Side-chain swaps in a minibinder against an arginine repressor

The target was the arginine repressor from Ligilactobacillus.

Target sequence: MNRIARRELMEQLFADNKITTQEQLQQLLRSEGVEVTQATISRDMRILNIVKVSDQNGNTYYKQMKVEGEKNYERLFQEINDNVLGIQRINFINLIRTTVNSSYANILAAKLDDLELAEIAGTLAGNDTVVVFSKNEEDAEIVYKMIYEHMDGDLK

Starting minibinder: SLFNNEEFLEILKFFLRFLRSGGKGDPDYHLSFKEEDRKEIIEKLEKFIAEFEEVVKREREERNQ

In silico complex, binder last:
């Protein structure tokens, strides 16, 4: 199962179950035929904006946080899979090569802006290239990993 | 790599000009920045380009030996 399908399954599992531990999530994924490490689960949860919250009895569980008016990360990640051809980080900068059709570079940049990520200081886009600026190398590496992880596996 | 160093340098120079322009209404290009970070990023990019030009120059000289 590819990363997009796995994360889609994870979102469904969080919507349908009260999940309290990563081990519980791992078992639910295994029952669906998906074997993944705890490291992969932890990364997926961060990407999907899943956070630990408390109920009124003080018990904690995981919940996917969606902000009002924003699109689900899932659509952005599918578009990256379909349209990003490569990414290269040098220092505080990420260069992203995209397909040239329908001004997708501009669309990607606008969607990244809408996320308001602390790791992104600014974006610049034209035709088939997006430049993402971060304030430092560590933030740029986080952006690199987010984009790279969602690229088509055949391009990796 | 996705770009060789010469290609990367030219892309950065091109985008520095657009970043300095503040998005003067060219509809084919997208530019967005957190305003508090823009000047700092311009300064970092200028310094990086100057340093990276020397890297590219050395690579050209080594190829010509």
């Amino acid at each position: 199962m590819n990363r997009i399908a796995r994360r889609e399954l994870m979102e469904q599992l969080f919507a349908d179950n009260k999940i309290t531990t990563q081990e519980q999530l791992q078992q639910l994924l295994r029952s669906e035929g998906v074997e993944v490490t705890q490291a992969t689960i932890s990364r997926d949860m961060r990407i999907l904006n899943i956070v630990k919250v408390s109920d009124q009895n003080g018990n904690t569980y995981y919940k996917q946080m969606k902000v009002e008016g924003e699109k689900n990360y899932e659509r952005l990640f599918q578009e990256i899979n379909d349209n990003v051809l490569g990414i290269q980080r040098i220092n505080f900068i990420n260069l992203i090569r995209t397909t040239v059709n329908s001004s997708y570079a501009n669309i990607l940049a606008a969607k990244l802006d809408d996320l308001e990520l602390a790791e992104i200081a600014g974006t610049l886009a034209g035709n088939d290239t997006v430049v993402v600026f971060s304030k430092n190398e560590e933030d740029a590496e986080i952006v690199y990993k987010m984009i790279y992880e969602h690229m088509d596996g055949d391009l990796k | 790599s996705l770009f060789n160093n010469e290609e990367f340098l030219e892309i950065l120079k091109f985008f520095l000009r657009f970043l300095r322009s503040g998005g003067k209404g060219d509809p084919d290009y997208h530019l967005s920045f957190k305003e508090e970070d823009r000047k700092e990023i311009i300064e970092k990019l200028e310094k990086f380009i100057a340093e990276f030009e020397e890297v590219v120059k050395r690579e050209r000289e080594e190829r010509n030996q």

All structures and changes in binding described here came from computation, and none was measured.

The first variant carried p.Phe48Ile in the binder's second helix, where the phenylalanine had rested against the target's Ile90 and Phe92. It ranked worse than the starting design and was dropped. The isoleucine reached target Asn91 and Phe92, leaving Ile90 to binder Phe52. A shorter, branched side chain probably covered this hydrophobic patch less well than the ring had.

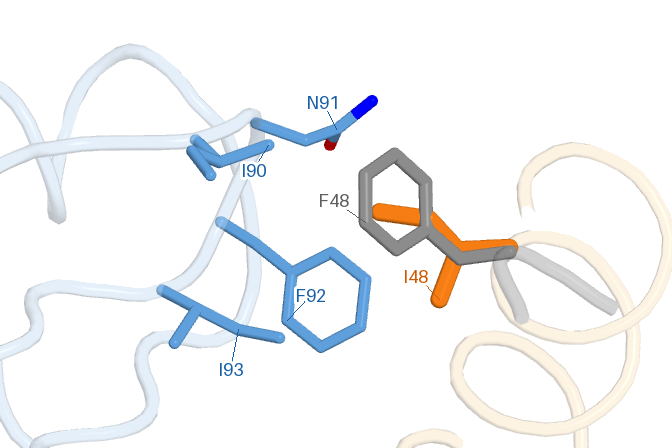
The p.Phe48Ile swap, with the old side chain in gray, the new one in orange, and target Ile90, Asn91, Phe92 and Ile93 in blue. Each close-up shows one of several predicted models, with close polar atoms joined by dashes; the description keeps to bonds found in a majority of the models.

Two loop swaps came together in p.Tyr29Glu and p.Lys34Val. The tyrosine had touched target Gly126, and the lysine had hydrogen-bonded to the target backbone at Leu117, Ile120 and Ala121. The pair was predicted to diminish binding and was not kept. Both new residues only grazed the target. Either set of lost contacts could have been responsible, since neither swap was tried alone.

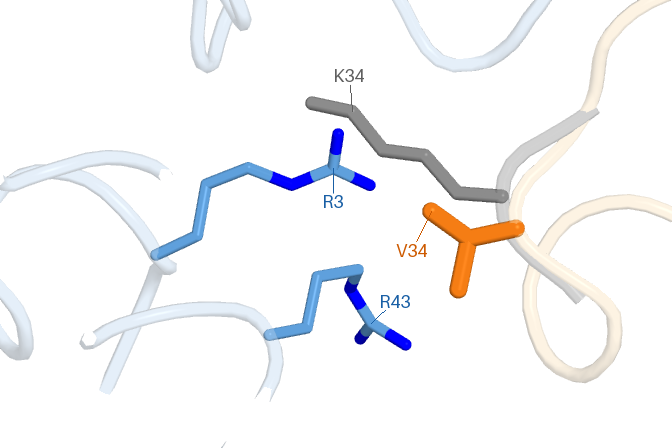
The p.Lys34Val swap, with the old binder laid onto the new pose and target Arg3 and Arg43 drawn.

With p.Phe48Arg, a charged side chain replaced the binder ring that lay on target Ile90 and Phe92. The modelled interface deteriorated, so the phenylalanine stayed. Arginine contacted only target Asn91, and the binder's N-terminus lost contacts with target Gly86, Ile87 and Gln88. Taken with the isoleucine result, this suggested a preference for a broad nonpolar surface here.

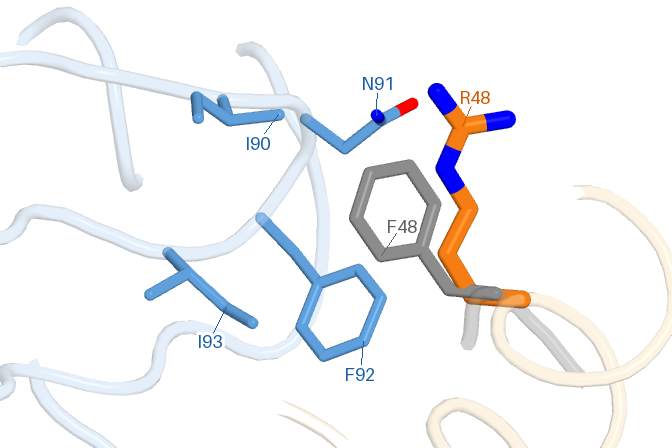
The p.Phe48Arg swap beside target Ile90, Asn91, Phe92 and Ile93.

The swap p.Glu40Gln removed a charge from the binder's second helix, where the glutamate had only brushed target Lys135. Predicted binding was about the same, and the starting design remained the best so far. The glutamine found no steady partner on the target. There had apparently been little to lose at this position in the starting pose.

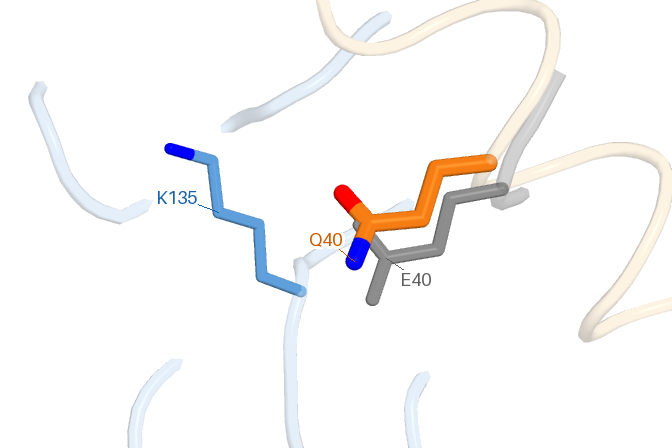
The p.Glu40Gln swap and target Lys135.

On the binder's strand, p.Ser32Lys replaced a serine that hydrogen-bonded to target Asp113 and paired through its backbone with target Thr123. The variant ranked about level and was not adopted. Lysine lay against Asp113 without the hydrogen bond, while the backbone pairing survived. That pairing, which many side chains can support, may have mattered more than the hydroxyl.

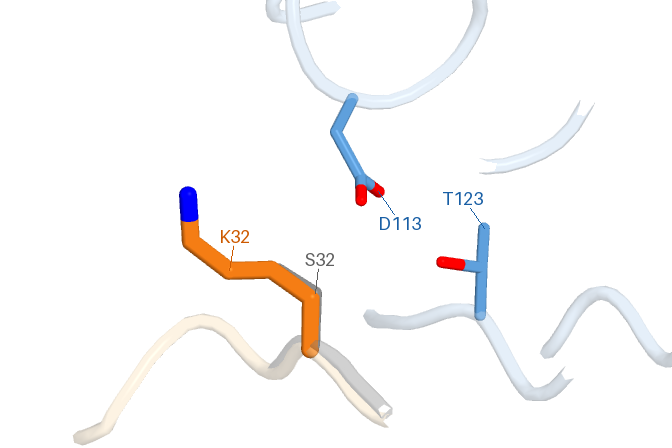
The p.Ser32Lys swap with target Asp113 and Thr123.

Near the binder's N-terminus, p.Phe3Tyr added a hydroxyl to a residue that touched target Leu95 and Arg97 and made a backbone hydrogen bond to target Gln88. This brought a predicted gain, and the variant became the best design so far. Tyrosine kept the Gln88 and Leu95 contacts but not the one with Arg97. Elsewhere, binder Phe15 reached target Leu95, binder Leu19 reached target Phe133, and binder Lys44 bonded to the backbone of target Lys135, while binder Lys34 lost its hydrogen bonds to the target. The hydroxyl had no evident partner, so the benefit may have come from a resettling of the whole binder.

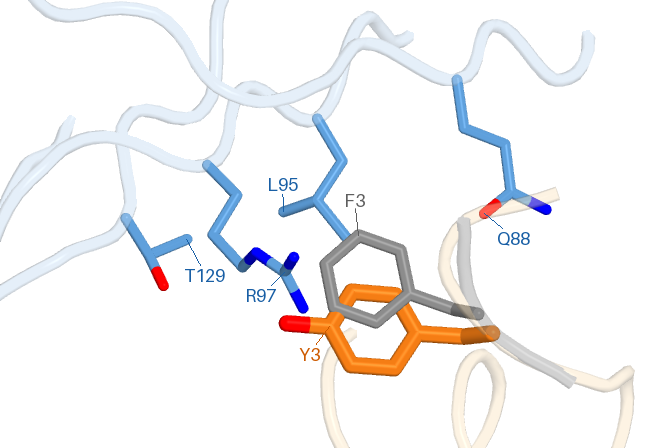
The p.Phe3Tyr swap with target Gln88, Leu95, Arg97 and Thr129.

On that background, p.Asp37Tyr replaced an aspartate in the binder's second helix that formed a salt bridge with target Lys135. The variant was predicted to bind worse and was set aside. The ring leaned on target Ala121 and Lys135, and binder Lys34 regained its hydrogen bonds, but binder His30 lost its bond to target Asp113. A bulky ring was probably a poor substitute for a small polar partner of Lys135.

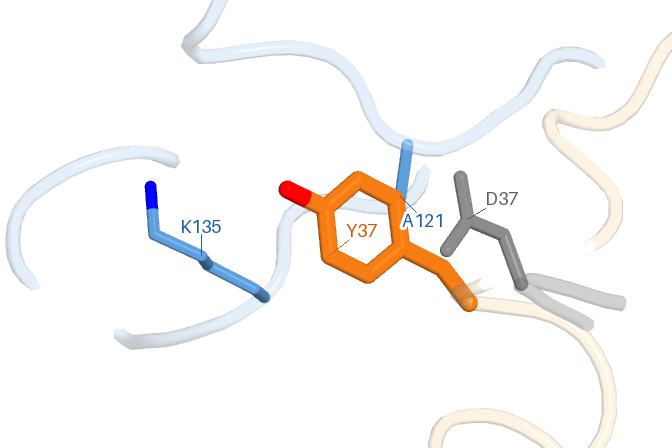
The p.Asp37Tyr swap beside target Ala121 and Lys135.

In the loop after the binder's strand, p.Phe33Ile changed a residue that covered target Ala121, Gly122 and Phe133. The ranking hardly moved, and phenylalanine was retained. Isoleucine still met Ala121 and Gly122 but fell short of Phe133, suggesting that an aromatic ring was not essential here.

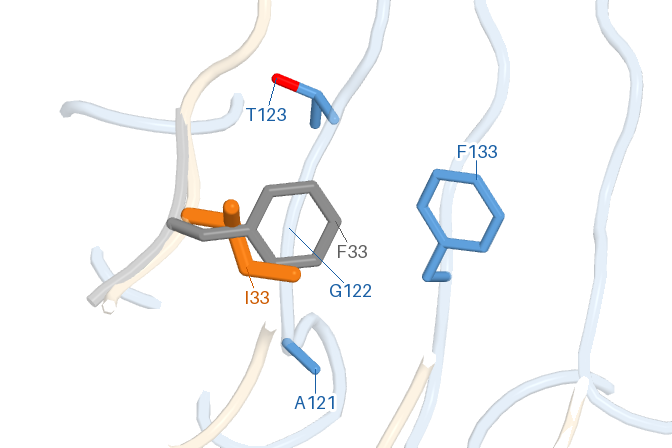
The p.Phe33Ile swap with target Ala121, Gly122, Thr123 and Phe133.

The same binder ring, over target Ala121, Gly122 and Phe133, was exchanged in p.Phe33Leu. The result was a predicted loss, and the swap was discarded. Leucine held only Ala121. Both aliphatic variants shed the same contacts at binder Asp28 and His30, so the difference between them may have lain in shape, with isoleucine's branching letting it stay against Gly122.

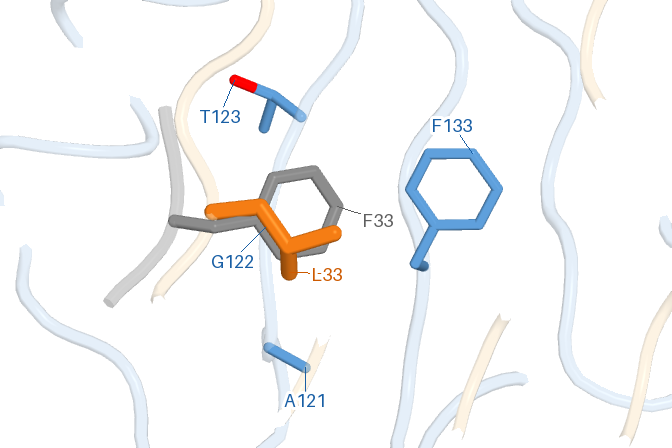
The p.Phe33Leu swap with target Ala121, Gly122, Thr123 and Phe133.

Another variant combined p.Phe15Ile in the binder's first helix with p.Leu31Tyr in its strand. The phenylalanine had contacted target Leu95, Leu124 and Val131, and the leucine had shared Leu124. Predicted binding was essentially unchanged, and neither swap was carried forward. Ile15 sat against target Val131 and Phe133, Tyr31 made only glancing contact, and binder His30 picked up target Asn106. The new contacts may have offset the lost ones.

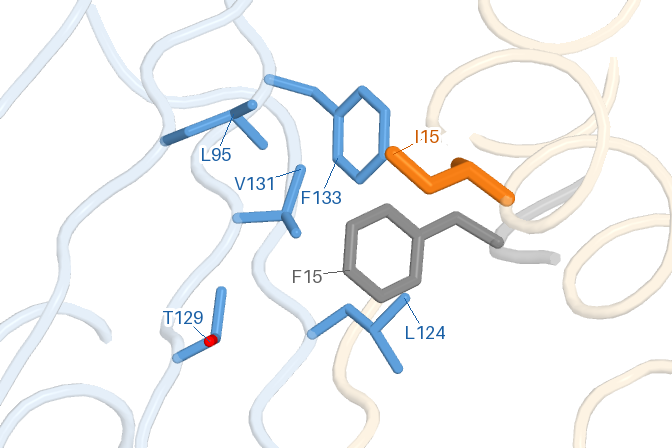
The p.Phe15Ile swap among target Leu95, Leu124, Thr129, Val131 and Phe133.

The swap p.Ile41Ser put a small polar residue in the binder's second helix, where isoleucine had nestled against target Ala121 and Phe133. The modelled interface deteriorated, and isoleucine stayed. Serine scarcely reached Ala121, and binder Phe15, Leu19 and Leu45 all lost hydrophobic contacts. The isoleucine's bulk seemed to help seat both helices on the target.

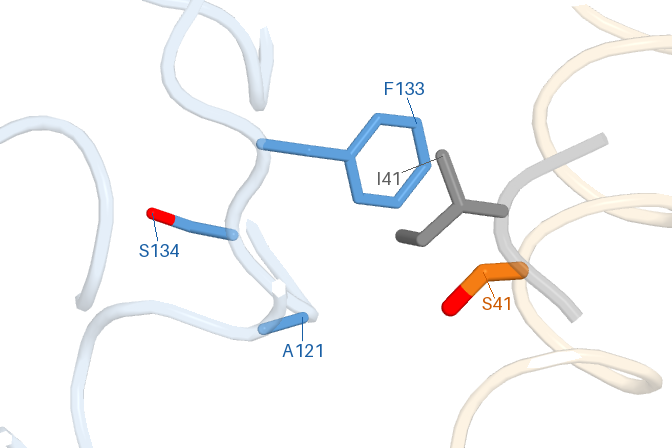
The p.Ile41Ser swap with target Ala121, Phe133 and Ser134.

Back on the binder's strand, p.His30Trp replaced a histidine that touched target Ala109, Thr123 and Ala125, hydrogen-bonded to Asp113 and Thr123, and paired with the backbone of Ala125. The variant ranked about the same and was not taken up. Of those contacts, tryptophan preserved only the backbone pairing. Either the histidine's side chain contributed little overall, or new contacts from binder Ser1 and Tyr29 compensated.

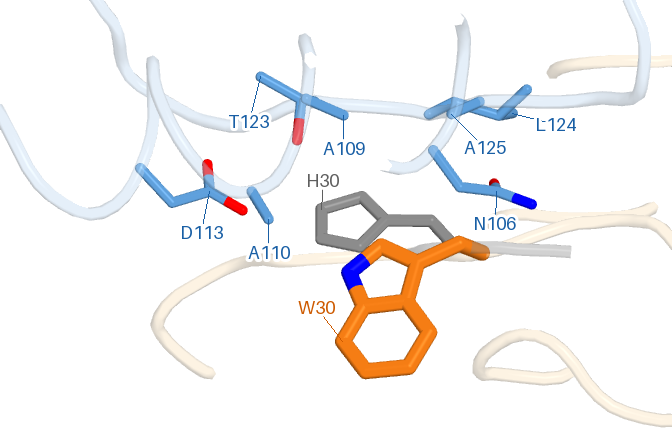
The p.His30Trp swap with target residues including Ala109, Asp113, Thr123 and Ala125.

Next, p.Phe18Ile was paired with p.His30Lys. The phenylalanine, in the binder's first helix, had lain on target Leu124, while the histidine had engaged target Ala109, Asp113, Thr123 and Ala125. The predicted gain was large, and both swaps entered the best design so far. Ile18 still touched Leu124, and Lys30 kept only the backbone bond to Ala125. Binder Ser1 and Phe33 gained contacts with target Gln88 and Thr123 respectively, while binder Asp28 and Leu31 lost theirs with Asn106 and Leu124. These shifts did not explain so large an effect, and neither swap could be credited alone.

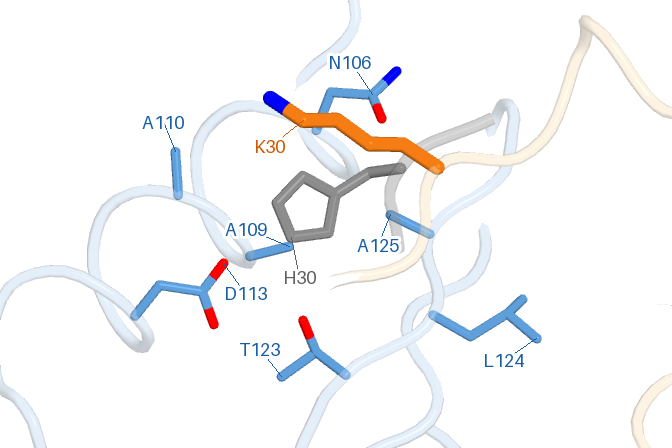
The p.His30Lys swap with target residues including Asn106, Asp113, Thr123 and Ala125.

In the binder's first helix, p.Phe8Leu trimmed a side chain that had contacted target Ile90 and Leu95. It was predicted to boost binding and joined the best design so far. Leucine lay against target Gln88 instead, and binder Ile41 gained target Phe92, although binder Leu12 and Phe48 came away from target Ile93. The smaller residue may have let the helices settle more comfortably.

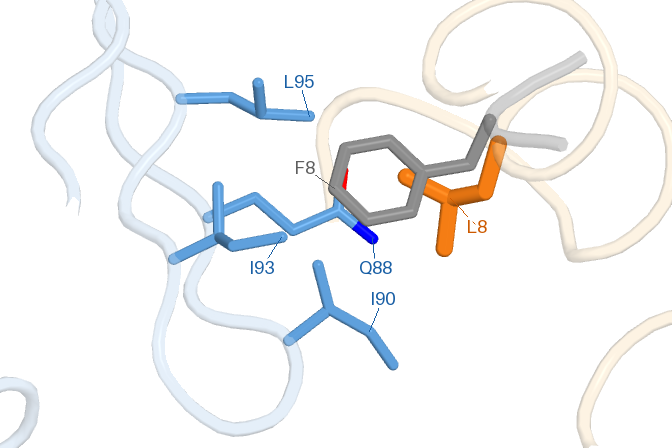
The p.Phe8Leu swap with target Gln88, Ile90, Ile93 and Leu95.

By then, the binder ring replaced in p.Phe33His spanned target Ala121, Gly122, Thr123 and Phe133. This variant ranked far worse and was dropped. Histidine only skimmed Ala121 and Gly122, binder Ile41 lost target Phe92, and binder Glu40 lost a salt bridge it had acquired with target Lys135. A polar ring probably suited this nonpolar surface poorly, and renewed hydrogen bonds from binder Lys34 did not make up for it.

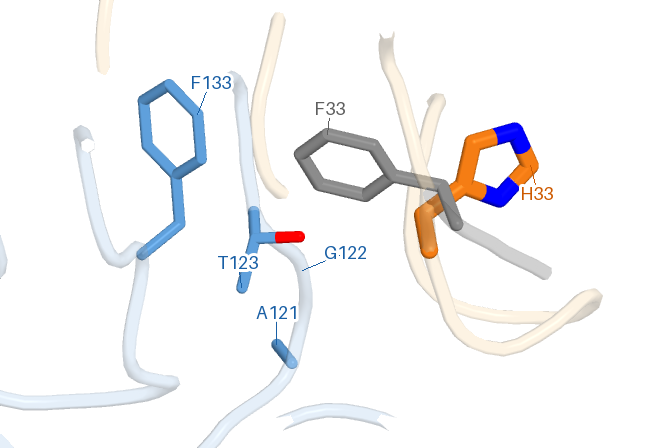
The p.Phe33His swap with target Ala121, Gly122, Thr123 and Phe133.

With p.Ile41Lys, a charge went where the binder's isoleucine had met target Phe92, Ala121 and Phe133. Binding was predicted to diminish, so the swap was not kept. Lysine still reached both aromatic rings but not Ala121, and binder Asp37 and Glu40 lost their salt bridges to target Lys135. The new amine may have competed for those acids or been costly to bury. Like the serine result, this pointed to a need for nonpolar bulk.

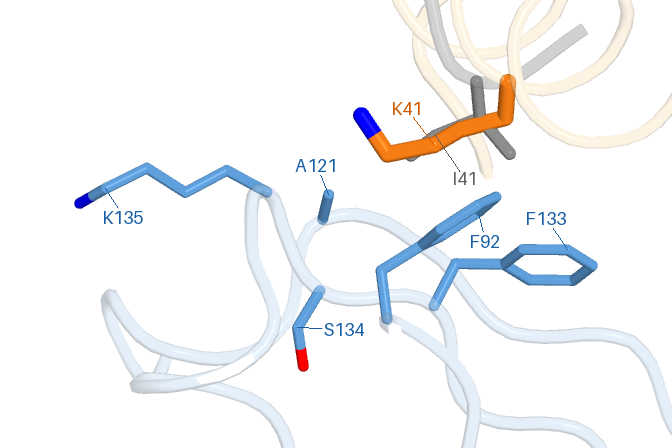
The p.Ile41Lys swap among target Phe92, Ala121, Phe133, Ser134 and Lys135.

Two binder leucines became their isomers in p.Leu2Ile and p.Leu8Ile. Leu2 had touched target Gly86, Ile87, Gln88, Leu95 and Arg97, and Leu8 had touched Gln88. The variant was predicted to bind worse, and both leucines stayed. Ile2 kept its backbone bond to Gln88 but no longer reached Leu95 or Arg97, while Ile8 shifted to target Ile90. Shorter reach at position 2 or isoleucine's weaker helix preference at position 8 could have accounted for the loss.

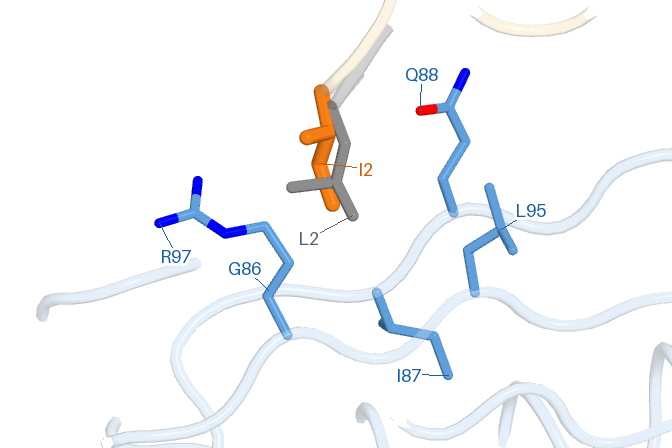
The p.Leu2Ile swap with target Gly86, Ile87, Gln88, Leu95 and Arg97.

In the binder's second helix, p.Asp37Asn came with p.Lys44Met. The aspartate had formed a salt bridge with target Lys135, and the lysine had lain along target Phe92 and Lys135, bonding to the latter's backbone. There was no appreciable predicted change, and the pair was not adopted. Asn37 hydrogen-bonded to target Lys135 and the backbone of Ala121, while Met44 preserved the packing without the hydrogen bond. Neutral residues of similar size seemed able to stand in, at least together.

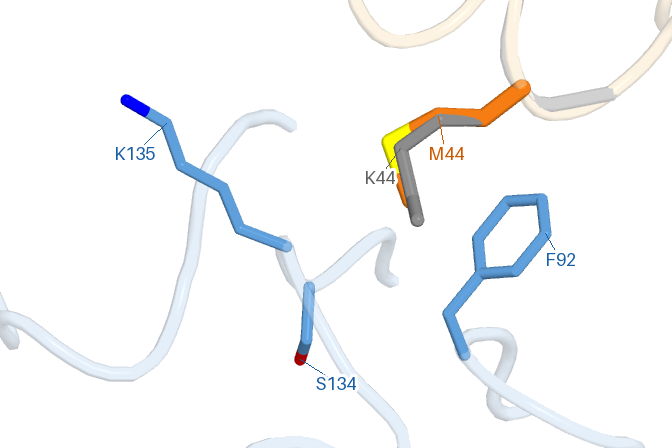
The p.Lys44Met swap beside target Phe92, Ser134 and Lys135.

The best design overall carried p.Phe3Tyr, p.Phe8Leu, p.Phe18Ile and p.His30Lys. It ranked far better than the start, and its interface was predicted with confidence.

Final sequence: SLYNNEELLEILKFFLRILRSGGKGDPDYKLSFKEEDRKEIIEKLEKFIAEFEEVVKREREERNQ

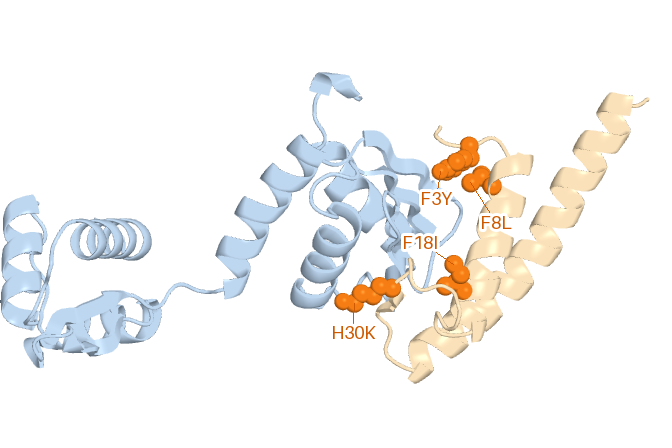
The whole final complex, with the target in pale blue, the binder in pale orange and the side chains that differ from the start as orange spheres.

Against this target, the predictions favored well-fitted nonpolar side chains around a backbone pairing of binder positions 30 and 32 with target Ala125 and Thr123. Binder position 33 did best with phenylalanine or isoleucine over target Ala121 and Gly122, position 41 with isoleucine against target Phe92, Ala121 and Phe133, and position 48 with phenylalanine on target Ile90 and Phe92. Around target Gln88 and Leu95, the preferred binder set was Leu2, Tyr3 and Leu8. Binder Ile18 and Lys30 were strongly favored as a pair, and position 37 suited a small acidic or polar partner for target Lys135.

The predictions argued against histidine or leucine at binder position 33, serine or lysine at 41, isoleucine or arginine at 48, and tyrosine at 37. They also disfavored Glu29 combined with Val34, and isoleucines at both 2 and 8. The side-chain hydrogen bonds at binder positions 30 and 32 appeared dispensable, with the backbone pairing intact in every swap tried there.